# Editing a minibinder against a DUF3800 protein

The target is a DUF3800 domain-containing protein from Actinomycetes: MANFELFVDESCRDDYLLCAAVVPASDITAARRAMRDLKPKNRNRLHMKAETRNREQIITKFVQTSPIAEAHIFIGSLRGTRTTQRQVRTECLEALGYYAAESSVTRIVVESCSQDKQDHAAVAGALAAKGALDRVRVSIDVPTAHELLWAADLVAWAYGAGGWARASIAPLVTVHTL

The starting binder is a 71-residue minibinder: SIEEVEEYLDIAVRRLQRVREAMRRFSGGRDPASRQILRQLRHQARTAKRKIRRYRRELAALERAERRRRR

The predicted pose of the binder on its target:
Amino acid sequence: MANFELFVDESCRDDYLLCAAVVPASDITAARRAMRDLKPKNRNRLHMKAETRNREQIITKFVQTSPIAEAHIFIGSLRGTRTTQRQVRTECLEALGYYAAESSVTRIVVESCSQDKQDHAAVAGALAAKGALDRVRVSIDVPTAHELLWAADLVAWAYGAGGWARASIAPLVTVHTL
Amino acid sequence: SIEEVEEYLDIAVRRLQRVREAMRRFSGGRDPASRQILRQLRHQARTAKRKIRRYRRELAALERAERRRRR
Repeated sequence: MANFELFVDESCRDDYLLCAAVVPASDITAARRAMRDLKPKNRNRLHMKAETRNREQIITKFVQTSPIAEAHIFIGSLRGTRTTQRQVRTECLEALGYYAAESSVTRIVVESCSQDKQDHAAVAGALAAKGALDRVRVSIDVPTAHELLWAADLVAWAYGAGGWARASIAPLVTVHTL
Repeated sequence: SIEEVEEYLDIAVRRLQRVREAMRRFSGGRDPASRQILRQLRHQARTAKRKIRRYRRELAALERAERRRRR
């Protein structure tokens, strides 16, 4: 069976975007190195929102080196008055878990935030509902510990930005609208 | 495994298809931004084609090994 790992981050502009970067397990070491090569020397992680002057160069090098195989973006609407960002995030993480359960994914790494316990429960619950919890390891980690979370940050940011940025990464993205 | 390489190949083929679709959208644009995106898409197409060739070779080798094990 194939062995893919997912690295998950968000972007919130108009709608809520949850991005899962898909990396073959055999490519992890090379992909991490490629992401480190994209990071400015004066940073301890790559964060696209912080790289105002360098975004075009970073995105161009990212798509040229191609460190991830593909990405999935789960989009949730924030326009409903009864739907909070926390609720939309949970729905996106559940959709991600359902996708992973039906695929060759063996590991999911979600970027740490203020709701780690809720995030872990959402993904683990979706996996359990599909009988996949025993074969998919779910973890929460910080971007300074895992360079491939930066790939998810980059793709989410570029997709949300639209225009040239979205056009650059669009061929690697599959969109799931909730 | 054969199934593993088939999944990698499917992803690479899908990416190449999407790159070609994007190239068609930008091929009529004469503005600097369209030309820049088109150059980048050509590079992405070459990368996807190299991956497709690699995975096809790996698949053929795995299939040959599978046939040698059968009686």

Binder helix 1 runs from the target's N-terminus past F4, A69 and E70 to P171 and T174. Binder helix 2 meets the target helices bearing E56, V63 and W164.

Every structure and outcome here comes from computer prediction, and none from a laboratory measurement. Each step edits the parent sequence, the best design so far, and is compared with it.

## Step 1: Y8E

Y8, in binder helix 1, rests against target F4 and P24. With glutamate here, would the binder hold on more firmly?

Result: No, less firmly in the prediction, and Y8 stays. E8 keeps those contacts but lies near target D27, so repulsion between negative charges is a likely cause.

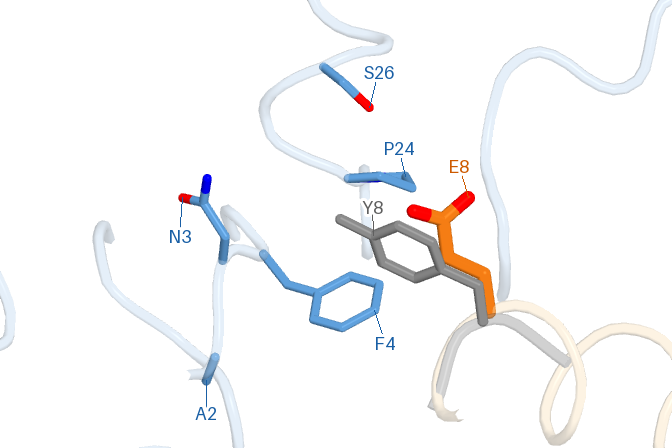
Y8E near target F4 and P24, with the old side chain gray, the new one orange and target residues blue. Here and below, any dashes link polar atoms that lie close in one sampled model; some don't hold up in repeat predictions, and the text doesn't count them.

## Step 2: E7P and K51R

Binder E7, in helix 1, touches target A2 and F4 and hydrogen-bonds to S104. Binder K51, in helix 2, hydrogen-bonds to target S66. What do proline and arginine do to affinity?

Result: They leave predicted affinity about the same, and neither is kept. P7 retains the packing without the hydrogen bond, while R51 bonds to both the side chain and backbone of target S66. The effects may be small or may cancel.

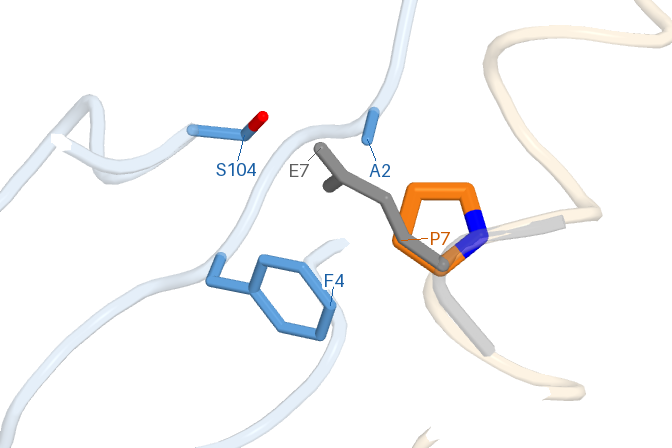
E7P beside target A2, F4 and S104.

## Step 3: V19K

V19, in binder helix 1, lies against target P171. If lysine goes in, what happens to binding?

Result: Predicted binding falls sharply, and V19 stays. The variant cannot be placed reliably on the target. A long, charged side chain plausibly suits the nonpolar proline ring poorly.

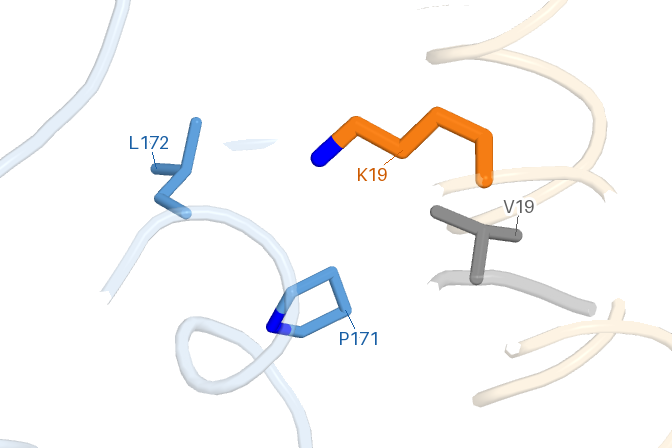
V19K beside target P171 and L172.

## Step 4: R15N

R15, in binder helix 1, hydrogen-bonds to target S66 and touches L172. Does asparagine compromise binding?

Result: No, it greatly strengthens predicted binding, and R15N enters the parent sequence. N15 hydrogen-bonds to the backbone of target A69. Binder R18 and K51 gain bonds to the target backbone at P171 and I68, respectively, and binder Q36 meets target W164. The shorter amide may let both helices settle more snugly.

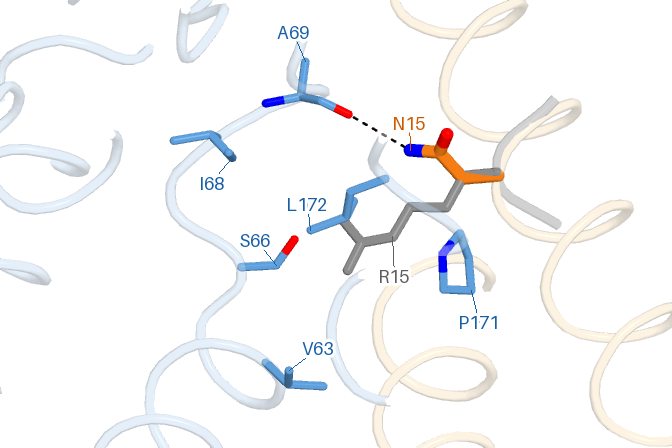
R15N among target S66, A69 and L172.

## Step 5: R18N

R18, in binder helix 1, leans on target P171 and hydrogen-bonds to T174 and the backbone of P171 and V173. Would asparagine give a firmer hold?

Result: No, the modelled hold is weaker, so R18 stays. N18 keeps the contacts with target P171 but loses V173 and T174, probably because it lacks arginine's reach.

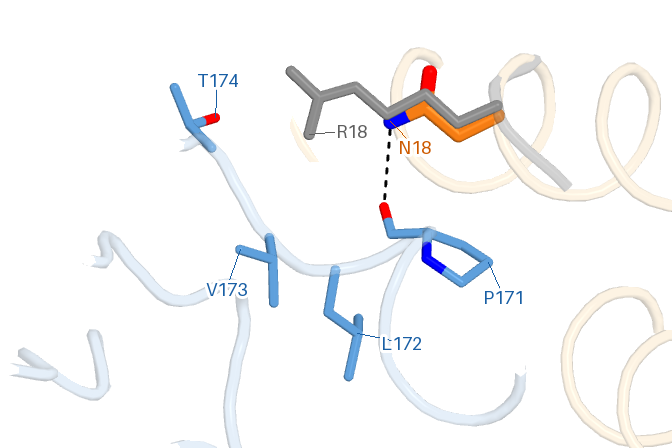
R18N beside target P171, V173 and T174.

## Step 6: I37T and R50Y

In binder helix 2, I37 sits against target W164 and A167, while R50 only grazes target Q64 and T65. How do threonine and tyrosine affect affinity?

Result: They greatly reduce predicted affinity, and both are dropped. No dependable bound arrangement emerges. Putting a smaller, polar residue on a hydrophobic patch may be costly, but the tyrosine could also contribute.

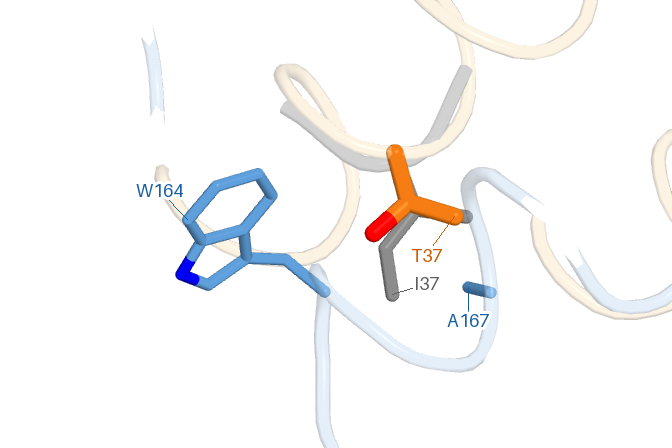
I37T overlaid on the parent's pose, beside target W164 and A167.

## Step 7: R18I and K51M

Binder R18 hydrogen-bonds to target P171, V173 and T174, and binder K51 to target S66 and I68. What becomes of binding with isoleucine and methionine in their places?

Result: Computed binding drops steeply, with no trustworthy placement of the binder, and the parent sequence stands. Neither new side chain can donate those hydrogen bonds, a likely explanation, though each edit's share is unknown.

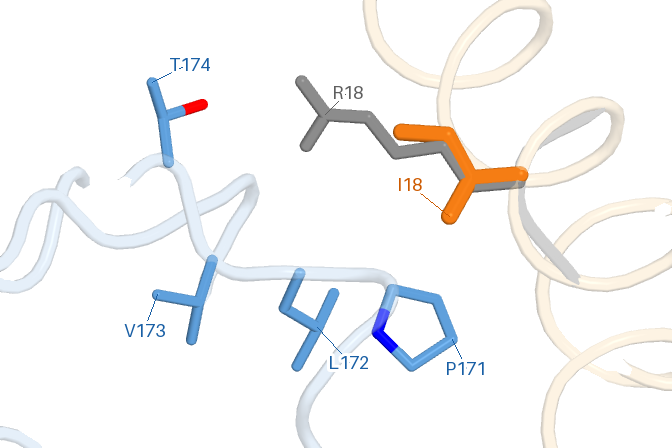
R18I overlaid on the parent's pose, beside target P171, V173 and T174.

## Step 8: E7L

Binder E7 still touches target A2 and F4 and hydrogen-bonds to S104. Does leucine harm binding?

Result: Yes, predicted binding suffers badly, and E7 stays. L7 keeps only target F4. The S104 bond also disappears in step 2 without a net penalty, so losing target A2 as well may matter here.

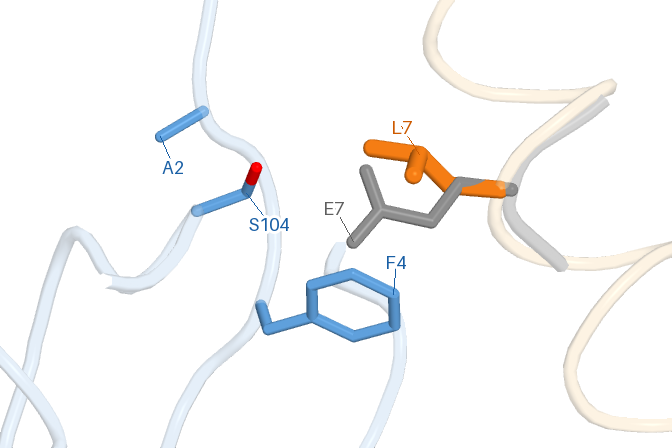
E7L beside target A2, F4 and S104.

## Step 9: E7I and V19I

Binder E7 meets target A2, F4 and S104, and binder V19 meets target P171. Would isoleucine at both positions tighten the grip?

Result: No, the predicted grip is far looser, and neither edit is kept. I19 still touches target P171, I7 keeps only target F4, and binder H43 loses its hydrogen bond to target Q64. The resemblance to step 8 suggests position 7, but V19I is not tested alone.

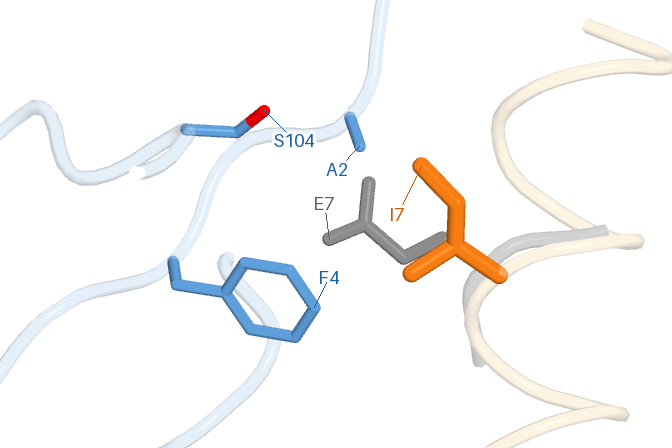
E7I beside target A2, F4 and S104.

## Step 10: Q36R

Q36, in binder helix 2, hydrogen-bonds to target E56 and rests on W164. What does arginine do to affinity?

Result: It raises predicted affinity, and Q36R is carried forward. R36 forms a salt bridge with target E56 while staying against W164, and binder L41 gains contact with target P171. Pairing opposite charges without giving up packing probably explains the gain.

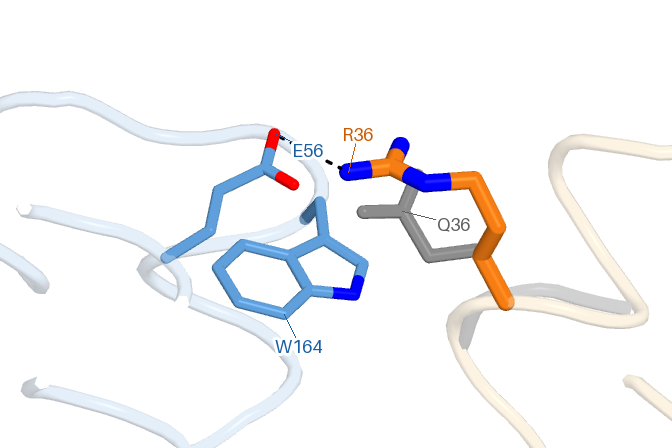
Q36R beside target E56 and W164.

## Step 11: S1N

S1, in the loop at the binder's tip, only brushes target M1. What happens to binding with asparagine?

Result: Modelled binding stays about level, and S1 remains. N1 makes similarly faint contact, so there seems little to gain or lose.

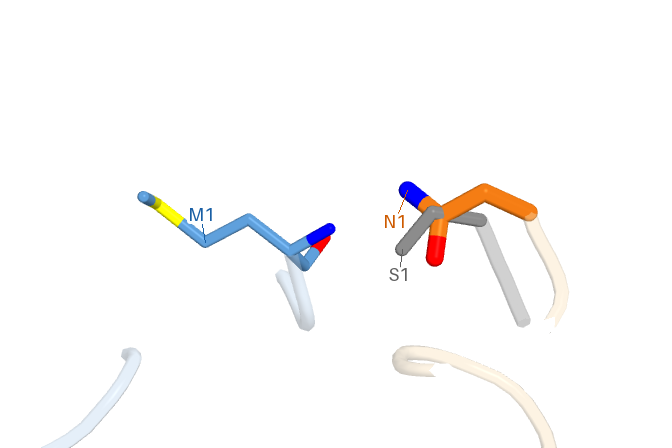
S1N beside target M1.

## Step 12: Y8T and Q44F

Binder Y8 touches target F4 and P24 and hydrogen-bonds to the N3 backbone. Binder Q44, in helix 2, touches target V63 and P171 and bonds to the S168 backbone. Do threonine and phenylalanine compromise binding?

Result: No, they strengthen predicted binding, and both join the parent sequence. F44 gives up the hydrogen bond and nestles against target V63, P171 and L172. T8 keeps only target P24, while binder E4 picks up target F4 and the N3 backbone. An aromatic ring plausibly suits the nonpolar patch, but neither edit can be credited alone.

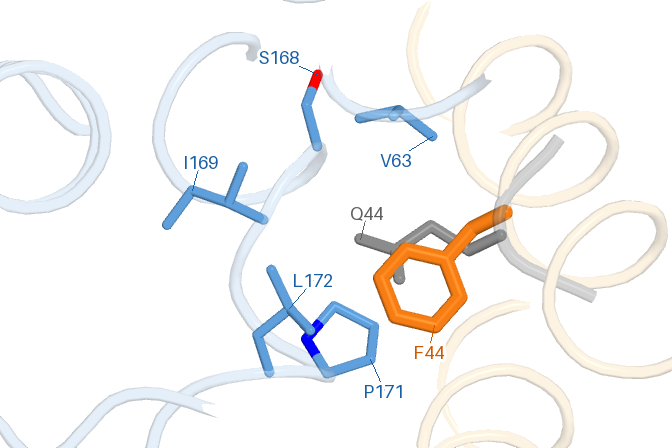
Q44F among target V63, S168, P171 and L172.

## Step 13: R50N

Binder R50 now hydrogen-bonds to the backbone of target Q64. Would the binder hold more firmly with asparagine?

Result: No, it is predicted to hold about as firmly as before, and R50 stays. N50 makes no lasting target contact, suggesting that the bond contributes little.

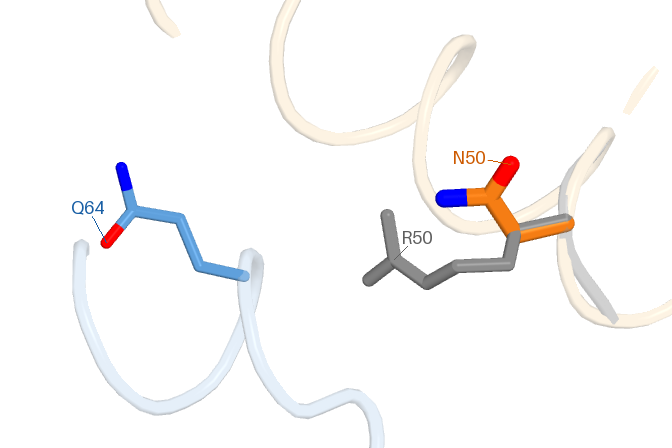
R50N beside target Q64.

## Step 14: E3M

E3, in binder helix 1, touches target M1 and A2 and hydrogen-bonds to the M1 backbone. How does methionine change affinity?

Result: Computed affinity hardly moves, and E3 stays. M3 only rests against target M1, so the lost contacts at this chain end appear dispensable.

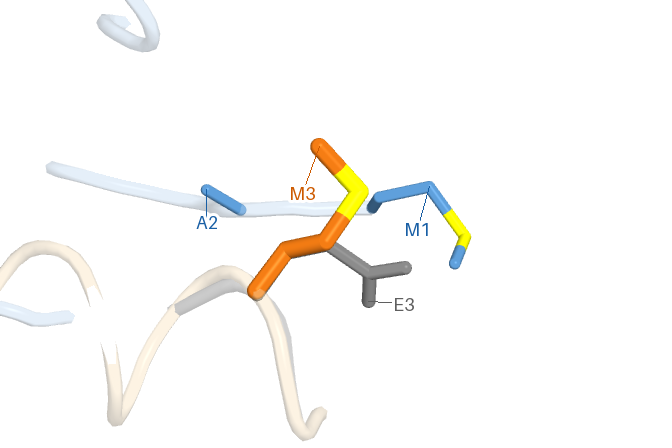
E3M beside target M1 and A2.

## Step 15: E3A and E7I

Binder E3 contacts target M1 and A2. Binder E7 now touches target F4 and hydrogen-bonds to S104. What happens to binding with alanine and isoleucine?

Result: Predicted binding holds roughly steady, and neither edit is adopted. A3 just grazes target A2, I7 keeps only target F4, and binder I11 loses its contact with F4. Unlike in steps 8 and 9, the parent's E7 has no packing against target A2 to lose. That may explain the tolerance, though the accompanying edit also differs.

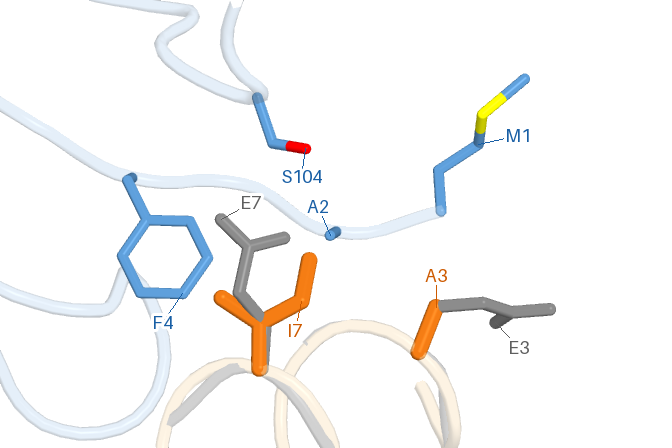
E3A and E7I near target M1, A2, F4 and S104.

## The resulting design

The best design carries Y8T, R15N, Q36R and Q44F. It has a confidently modelled interface and is predicted to bind far better than the start.

Its sequence is: SIEEVEETLDIAVRNLQRVREAMRRFSGGRDPASRRILRQLRHFARTAKRKIRRYRRELAALERAERRRRR

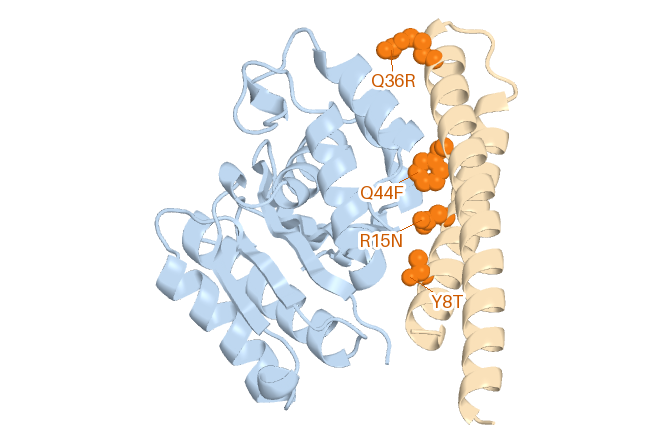
The final complex, with the target pale blue, the binder pale orange and side chains that differ from the start as orange spheres.

## What this target wants

On binder helix 1, the predictions favor hydrogen bonds to the target backbone from side chains of suitable length: a short asparagine at 15 for target A69, and a long arginine at 18 for target P171 and V173. On helix 2, they favor arginine at 36 opposite target E56 and, together with threonine at 8, phenylalanine at 44 against target V63, P171 and L172.

They also support keeping binder V19 on target P171 and, on the evidence of paired edits, hydrophobic binder I37 on target W164 and a hydrogen-bond donor at binder 51 for target S66. Binder positions 1, 3 and 50 each tolerate the single edit tried.

The predictions argue against glutamate at binder 8, near target D27, and against lysine at binder 19 or shorter side chains at 18. Glutamate is the safer choice at binder 7, where the cost of a hydrophobic replacement seems to depend on the surrounding sequence.